Target, SsrA-binding protein (bacterial): MGRTIANNKKAYHDFFIKEKYEAGIELQGMEVKSIKSGKVSIKEAYVKNFHDELFIINMYVKKYEYHGFSDVDETRRRKLLLHRKEINKLKSKMQKEKLTLIPLQVYEKNRLIKVSIGLAKGKNLHDKRNELAKQDQKREMDKAIKELNR
Starting binder, an 83-residue three-helix minibinder: GEEEQEEIESSFAFMFGMFASKYYDREEQQQQQQGASEREIRRRTYRRRRRLLRALYRRSNGKYVTPRLYRRIRRRLRRQRLQ

The predicted pose of the binder on its target:
């Protein structure tokens, strides 16, 4: 494991992590500097499949202010780089075992930015004071979906 | 304090993204398989998530989804549509 840049501590609290995988990440050159300097967050990030590729969504990378102008969206989706056989294996396990992919860590390895992703299953959260707000949010999300679907 | 409020907001943003993705991803994958364009998929993704966000904002009455958090997530969804 290389130098750690960012962690998703919430993932370990909310999920059982069954397997971990190392992925590359497709970046724009300006983003690399921001990430290496620690101006990155994955605490709101998740992984989504588009067209047989995996993408990290809501990963925040602060804009690098060179020449005072940038068109890069700080939370744009970014493709995760894995071998095709790994992607196929992950998709199969996600469907068959009802698991999800959660980004766990951003780190530097051999001068490249890597992302650790976990094949994870959600925990049943027990009642604690700061967890009550999260439970209420989940209930409201379920209710909102039912309203929209009837 | 403010740190606790920021943690609650970050937790909501994470759960909203994960929840919406889990709920709508299967249908979006079916649209891909049926030949829908990437632009059509992005527009449906945006509309569904915006409708869900708006419903949650109304149900919250400012308690769990503040106007600031609502605007932040709405802005993020619009940017994602344009990608």
């Amino acid at each position: 494991m290389g130098r750690t840049i960012a962690n998703n501590k919430k993932a370990y609290h909310d999920f059982f992590i069954k397997e971990k995988y190392e992925a590359g990440i497709e970046l724009q050159g300006m983003e690399v500097k921001s990430i290496k300097s620690g101006k990155v967050s994955i605490k709101e990030a998740y992984v989504k499949n588009f067209h047989d590729e995996l993408f990290i969504i809501n990963m925040y990378v602060k804009k690098y202010e060179y020449h005072g102008f940038s068109d890069v969206d700080e939370t744009r989706r970014r493709k995760l780089l894995l071998h095709r056989k790994e992607i196929n294996k992950l998709k199969s396990k996600m469907q068959k075992e009802k698991l999800t992919l959660i980004p766990l860590q951003v780190y530097e390895k051999n001068r490249l930015i890597k992302v650790s992703i976990g094949l994870a299953k959600g925990k049943n959260l027990h009642d604690k004071r700061n967890e009550l707000a999260k439970q209420d949010q989940k209930r409201e999300m379920d209710k909102a979906i039912k309203e929209l679907n009837r | 304090g403010e740190e606790e409020q920021e943690e609650i907001e970050s937790s909501f943003a994470f759960m909203f993204g994960m929840f919406a993705s889990k709920y709508y991803d299967r249908e979006e994958q079916q649209q891909q398989q049926q030949g829908a364009s990437e632009r059509e998929i992005r527009r449906r993704t945006y509309r569904r998530r915006r409708r869900l966000l708006r419903a949650l904002y109304r149900r919250s009455n400012g308690k769990y989804v503040t106007p600031r958090l609502y605007r932040r997530i709405r802005r993020r969804l619009r940017r994602q549509r344009l990608q």

SsrA-binding protein helps bacteria rescue stalled ribosomes. The binder faces the target's long C-terminal helix, where Met141, Ala144, Ile145 and Leu148 form a greasy strip among charged residues, and an adjoining surface of strands and loops that includes Glu44, Tyr46, Lys48, Asn58 and Asp73. In the starting design, helix 1 of the binder spans both regions, helix 2 lies mainly along the C-terminal helix, and helix 3 reaches the loops. Every structure and every change in binding described here is computed, not measured. Each mutant is compared with the reference, the best design so far, which at first is the starting binder.

### Mutant 1

Two changes are made in helix 3 of the binder, Arg72Tyr and Arg79Gln. The mutant is expected to be a much weaker binder, and the reference stays. In the reference, Arg72 forms a salt bridge with target Glu44, and Arg79 lies against target Asp73. The mutant's model is too uncertain to show replacement contacts. Both changes remove a positive charge beside an acidic target residue, which probably hurts, though their shares cannot be separated.

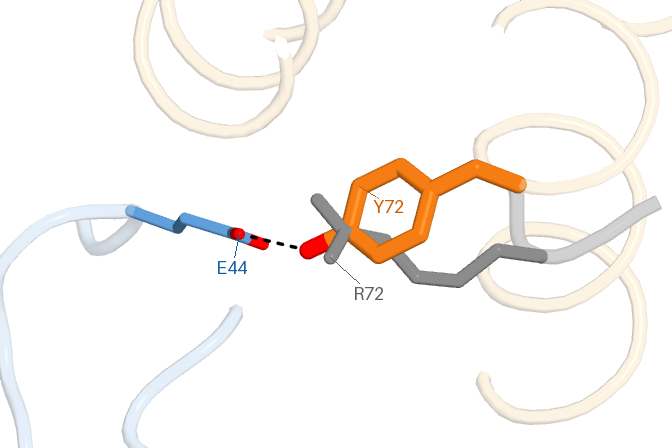
Arg72Tyr in orange over the original arginine in gray, with target Glu44 in blue. In every panel, a dashed line is a polar contact in that particular model; only those that persist from model to model count as bonds in the text.

### Mutant 2

Ser11Leu in helix 1 is paired with Arg51Lys in helix 2. Predicted binding is reduced, so neither change is kept. Ser11 has only marginal contact with target Lys10, Lys134 and Gln137, while Arg51 rests on target Leu148. The new contacts are not reliably placed. A greasy leucine among such polar neighbors may be a poor match, but the lysine could also contribute.

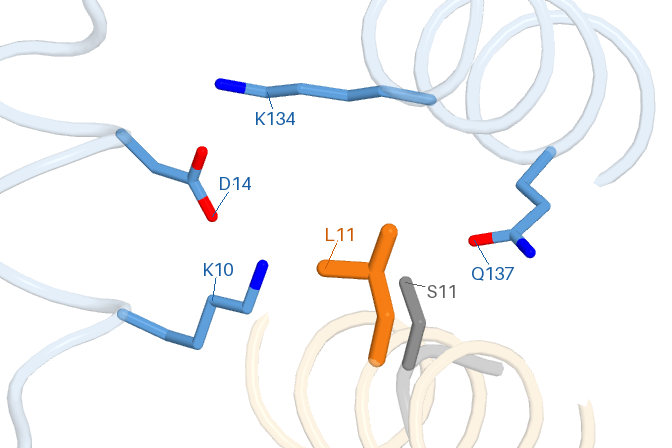
Ser11Leu near target residues Lys10, Asp14, Lys134 and Gln137.

### Mutant 3

Phe19Leu in helix 1 is combined with Leu52Phe in helix 2. The pair comes out behind in the prediction, and the reference is unchanged. Phe19 touches target Met141, Asp142 and Ile145; Leu19 keeps only Met141. Phe52 retains the leucine's contacts with target Ala144, Ile145 and Leu148 and adds Met141. Elsewhere, Tyr23 loses its hydrogen bond to target Asn149 and Leu56 its contact with Glu140, while Ile41 gains Phe50. The smaller side chain at position 19 may cover too little of the target helix for the gains to compensate.

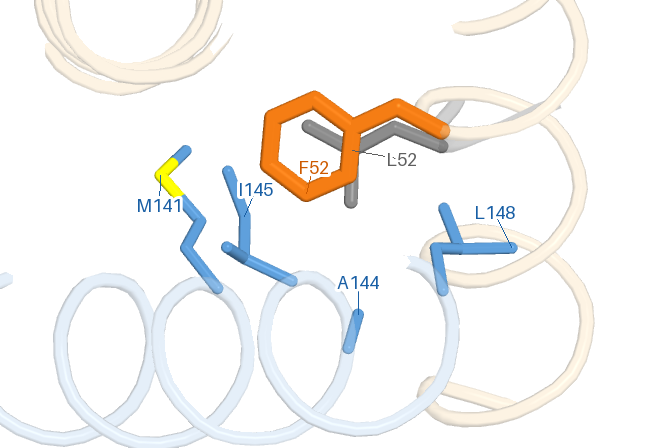
Leu52Phe against target residues Met141, Ala144, Ile145 and Leu148.

### Mutant 4

Three changes are tested together: Tyr23Ser in helix 1, Tyr64Lys in a loop and Arg79Lys in helix 3. They are predicted to destabilize the complex severely, and none is carried forward. Tyr23 covers target Ile145 and Asn149 and hydrogen-bonds to Asn149. Tyr64 contacts and hydrogen-bonds to target Asp136, and Arg79 touches Asp73. The mutant's own contacts cannot be read with confidence. Serine has no aromatic ring to cover Ile145, a likely part of the loss, although the two lysines are not cleared.

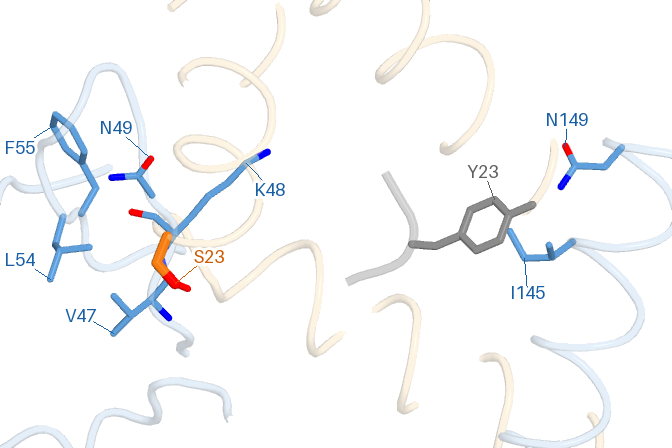
Tyr23Ser laid onto the reference's pose, near target residues including Lys48, Ile145 and Asn149.

### Mutant 5

Ser10Asp in helix 1 accompanies Gln83Asn at the C-terminal end of the binder. The combination is computed to be highly unfavorable, and the reference stands. Ser10 hydrogen-bonds to target Glu44. Gln83 hydrogen-bonds to target Asp73 and to the backbone of Arg77, and also lies against Arg76. No dependable arrangement emerges for the new side chains. Aspartate would bring a negative charge toward Glu44, so repulsion is a plausible cause; the shorter asparagine may matter too.

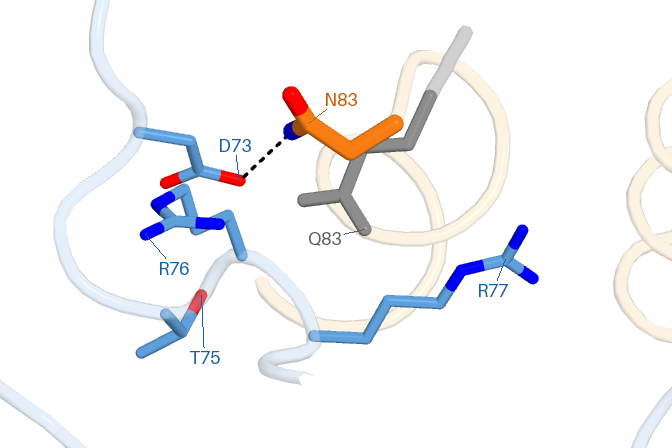
Gln83Asn beside target residues Asp73, Thr75, Arg76 and Arg77.

### Mutant 6

Phe16Ile and Tyr23Phe are in helix 1, and Leu56Tyr is in helix 2. Together they are expected to give a far weaker binder, so all three are dropped. Phe16 makes only slight contact with target Met141. Tyr23 covers Ile145 and Asn149, with a hydrogen bond to the latter, and Leu56 sits on Glu140, Met141 and Ala144. The model leaves the altered interface unresolved. A bulkier, more polar tyrosine may suit the greasy spot under Leu56 badly, but the trial does not isolate it.

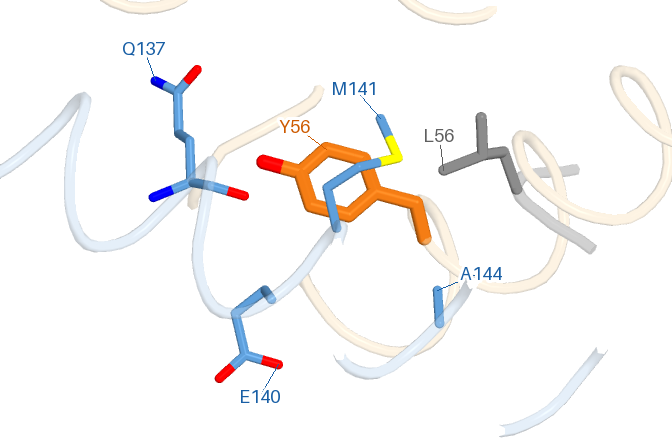
Leu56Tyr near target residues Gln137, Glu140, Met141 and Ala144.

### Mutant 7

The changes are Phe19Tyr in helix 1, Tyr64Trp in the loop and Gln80Leu in helix 3. Predicted binding is essentially unchanged, and the reference is retained. Tyr19 keeps target Met141 and gains Lys138, but gives up Asp142 and Ile145. Trp64 exchanges Asp136 for Gln137 and Glu140. Leu80 loses the hydrogen bond to target Asn58 and instead touches Ile57 and Arg77. Contacts from Ser21 to Tyr46 and Arg76 to Asn58 disappear, as does Tyr23's hydrogen bond to Asn149. Gains and losses may simply offset one another.

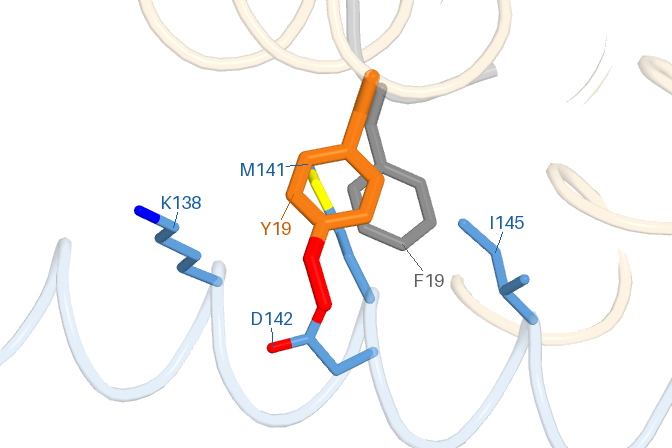
Phe19Tyr facing target residues Lys138, Met141, Asp142 and Ile145.

### Mutant 8

Leu52Val in helix 2 is tested with Arg79Phe in helix 3. The mutant is expected to be a weaker binder, and the reference holds. Val52 keeps target Ile145 and Leu148 but loses Ala144; Phe79 still touches Asp73. Phe16 gains Met141, whereas Gln32 and Glu38 lose contacts with His51, including Gln32's hydrogen bond to its backbone, and Arg59 loses Ala144. Valine's smaller side chain probably covers less of the greasy strip, although replacing Arg79 may add to the loss.

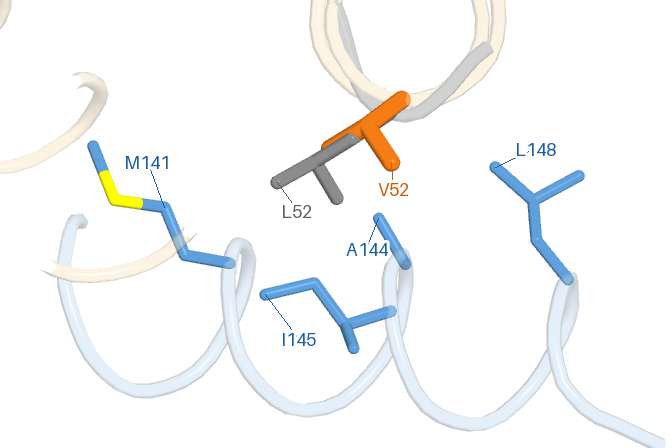
Leu52Val over target residues Met141, Ala144, Ile145 and Leu148.

### Mutant 9

Both changes, Glu38Asp and Thr45Gln, are in helix 2. Predicted binding is strongly reduced, and the reference remains as it was. Glu38 lies against target His51, while Thr45 only grazes Lys48. The mutant's interface is not confidently modelled, and these modest starting contacts do not explain so large a drop.

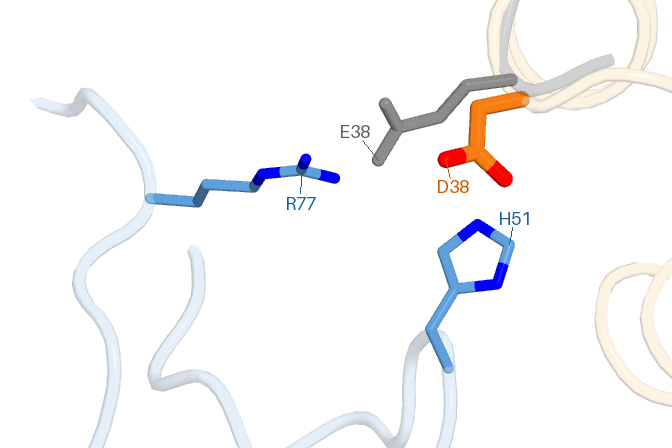
Glu38Asp laid onto the reference's pose, near target His51 and Arg77.

### Mutant 10

Leu52Met in helix 2 is joined by Arg79Glu in helix 3. The mutant comes out behind in the prediction, leaving the reference in place. Leu52 covers target Ala144, Ile145 and Leu148, and Arg79 neighbors Asp73. What the new side chains touch remains unclear. Glutamate would place like charges together at Asp73, a probable penalty, while the methionine's effect stays hidden.

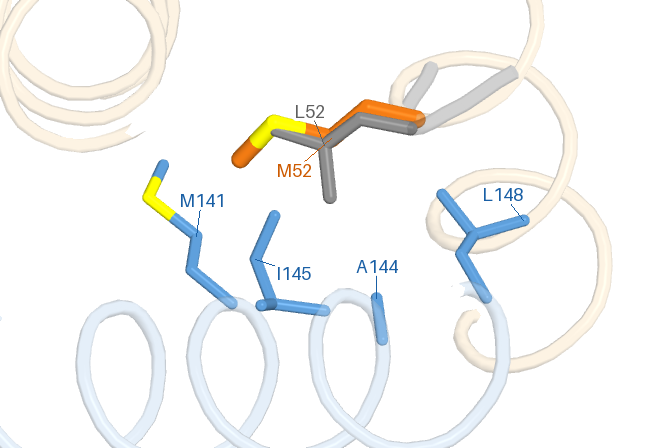
Leu52Met with target residues Met141, Ala144, Ile145 and Leu148.

### Mutant 11

All three changes, Gly17Asp, Met18Leu and Tyr23Phe, are in helix 1. They are computed to be unfavorable, and the reference is kept. Asp17 gains contact with target Tyr46 and a hydrogen bond to Asn58. Leu18, however, keeps Tyr46 but loses Thr100 and Ile102, and Phe23 keeps Ile145 but loses Asn149. Tyr64 gains Glu140 and Gln83 the backbone of Thr75, while Ala13, Glu38 and Arg76 lose contacts with Glu44, His51 and Asn58. Phe23 lacks the hydroxyl needed to hydrogen-bond to Asn149, which may be one part of the deficit.

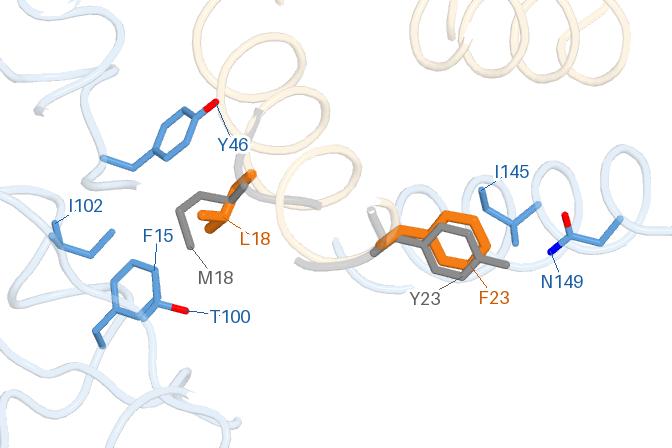
Met18Leu and Tyr23Phe, with target residues Phe15, Tyr46, Thr100, Ile102, Ile145 and Asn149.

### Mutant 12

Asp25Ser in helix 1 is paired with Tyr64Arg in the loop. The two are predicted to destabilize the complex strongly, so neither is adopted. Asp25 forms a salt bridge with target Lys48, and Tyr64 contacts and hydrogen-bonds to Asp136. No trustworthy contacts can be assigned to the mutant. Uncharged serine cannot pair with Lys48 as aspartate does, a likely cost, but the effect of Arg64 is not separable.

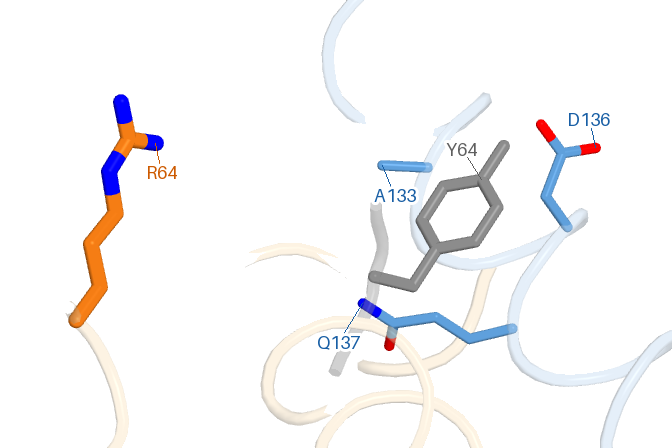
Tyr64Arg laid onto the reference's pose, near target residues Ala133, Asp136 and Gln137.

### Mutant 13

Ile8Leu and Ser11Arg are both in helix 1. Predicted binding is improved, and the mutant becomes the new reference, carrying both changes. Leu8, like Ile8, only skims target Gln137. Arg11 now lies along target Lys134, despite their like charges, and Glu38 loses His51. These contacts do not explain the gain, and its source could be either change.

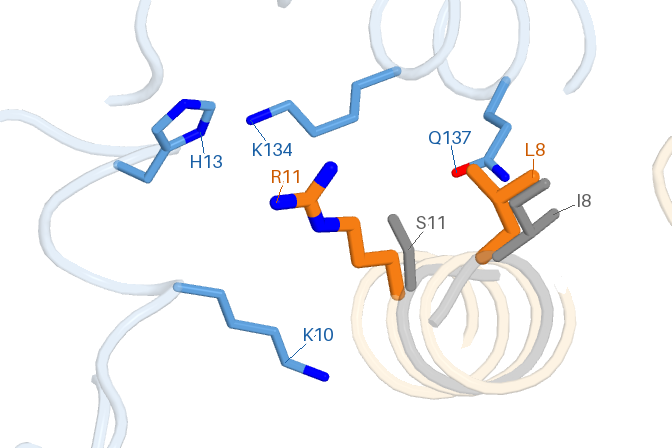
Ser11Arg and Ile8Leu, with target residues Lys10, His13, Lys134 and Gln137.

### Mutant 14

On this new reference, Leu56Met and Arg58His alter helix 2, and Gln80Asn alters helix 3. The mutant is expected to be a much weaker binder and is set aside. Leu56 covers target Glu140, Met141 and Ala144, Arg58 forms a salt bridge with Glu147, and Gln80 hydrogen-bonds to Asn58. The replacements have no settled positions. Histidine is less dependably charged than arginine, so a weaker pairing with Glu147 may contribute.

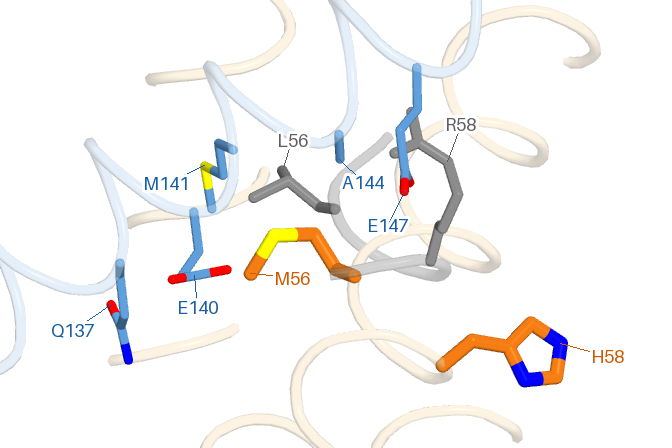
Leu56Met and Arg58His near target residues Gln137, Glu140, Met141, Ala144 and Glu147.

### Mutant 15

Met15Phe and Ser21Asp are both in helix 1. This mutant is predicted to stabilize the complex, and it replaces the reference with both changes in place. Phe15 touches target Asp14 where Met15 touched Met141. Asp21 keeps Ser21's contact with Tyr46, hydrogen-bonds to it and adds a salt bridge with Lys48. Gly17's backbone also gains a hydrogen bond to Tyr46, while Met18 loses Ile102 and Tyr64 loses Gln137. The new pairing of opposite charges at Lys48 may well help, though Phe15 arrives at the same time.

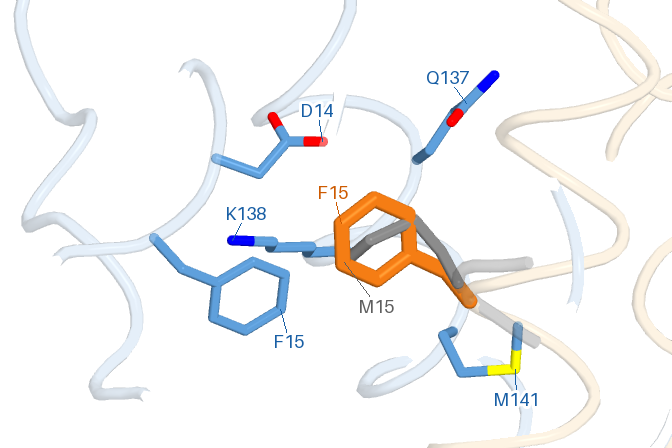
Met15Phe near target residues Asp14, Phe15, Gln137, Lys138 and Met141.

### Mutant 16

Ala13Asn and Tyr24Ile in helix 1 are combined with Gln80Thr in helix 3. The trio is computed to be highly unfavorable, and the reference is not altered. Ala13 sits against target Glu44, Tyr24 scarcely meets Leu148, and Gln80 hydrogen-bonds to Asn58. The altered contacts are left undefined by the model. Asparagine is larger and more polar than alanine and may fit poorly beside Glu44, but any of the three could be responsible.

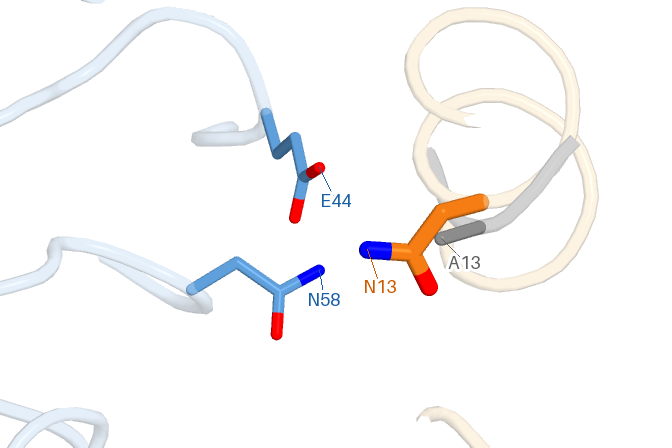
Ala13Asn near target residues Glu44 and Asn58.

### Mutant 17

Phe19Tyr returns in helix 1, now with Arg49Lys in helix 2. The mutant comes out ahead in the prediction, and both changes enter the new reference. Tyr19 keeps target Met141 and adds Lys138. Arg49 sits close to Lys48, a like charge, whereas Lys49 has no lasting target contact. Asp25 forms a salt bridge with Lys48, Glu38 hydrogen-bonds to His51, and Tyr23 moves its hydrogen bond from Asn149 to Asp142; Gln32 loses His51. Less crowding of positive charge around Lys48 could explain part of the gain.

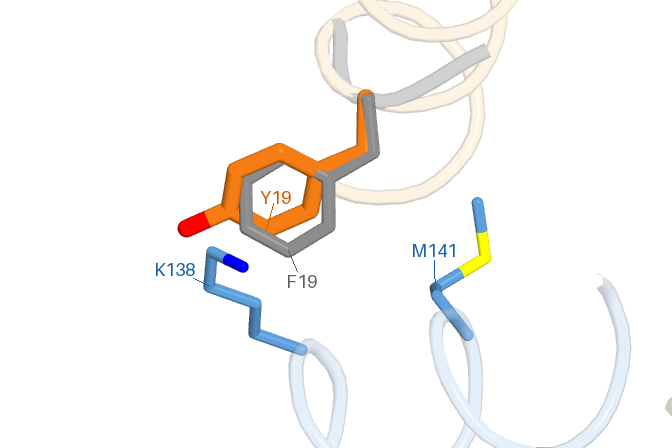
Phe19Tyr with target residues Lys138 and Met141.

### Mutant 18

Ser10His and Lys22Gln are in helix 1, and Arg51Glu is in helix 2. Predicted binding is improved again, and all three changes are carried forward. His10 keeps Ser10's contact and hydrogen bond with target Glu44 and adds contact with Lys43. Gln22 just reaches Thr100, Glu51 nearly loses Leu148, and Glu38 gives up its hydrogen bond to His51. The larger histidine's wider contact may help, but the other two changes cannot be ruled out as contributors.

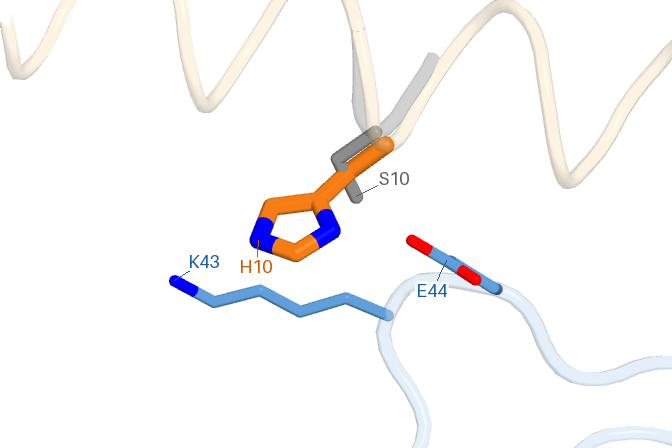
Ser10His beside target residues Lys43 and Glu44.

### Final design and what the target favors

The last mutant is the best design overall, and it is expected to be a far stronger binder than the starting one. It carries Ile8Leu, Ser10His, Ser11Arg, Met15Phe, Phe19Tyr, Ser21Asp, Lys22Gln, Arg49Lys and Arg51Glu.

Final binder: GEEEQEELEHRFAFFFGMYADQYYDREEQQQQQQGASEREIRRRTYRRKRELLRALYRRSNGKYVTPRLYRRIRRRLRRQRLQ

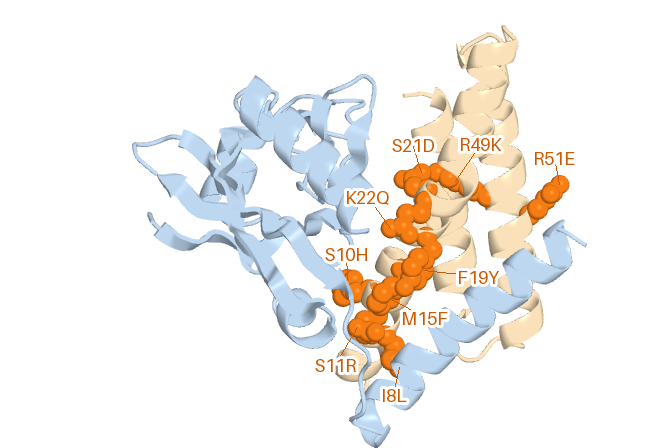
The whole final complex, target pale blue and binder pale orange, with the changed side chains as orange spheres.

The predictions favor a binder that matches two kinds of surface. Along the target's C-terminal helix, binder positions 52 and 56 carry leucines over Met141, Ala144, Ile145 and Leu148; every mutant that replaces either falls behind, though always alongside other changes. Position 19 favors an aromatic ring, with tyrosine at least tolerated. Tyr23 combines greasy cover with hydrogen bonding, and all mutants that alter it do worse.

Around the strands and loops, charge matters. Acidic side chains at positions 21 and 25 suit Lys48, while Arg72 and Arg76 pair with Glu44. Arg79 lies by Asp73, and none of its replacements helps. Position 10 favors histidine over aspartate beside Glu44. At position 11, arginine appears in a better mutant and leucine in a worse one; in the final model Arg11 forms a salt bridge with Asp14. Position 80 is less clear: leucine appears in a mutant with unchanged binding, asparagine and threonine in much weaker ones.

What to avoid, on these predictions, is acid near Glu44 or Asp73, excess positive charge near Lys48, and trimming or adding polarity to the side chains that cover the greasy strip. Because the changes came in groups, these are leanings, not proven rules for single residues.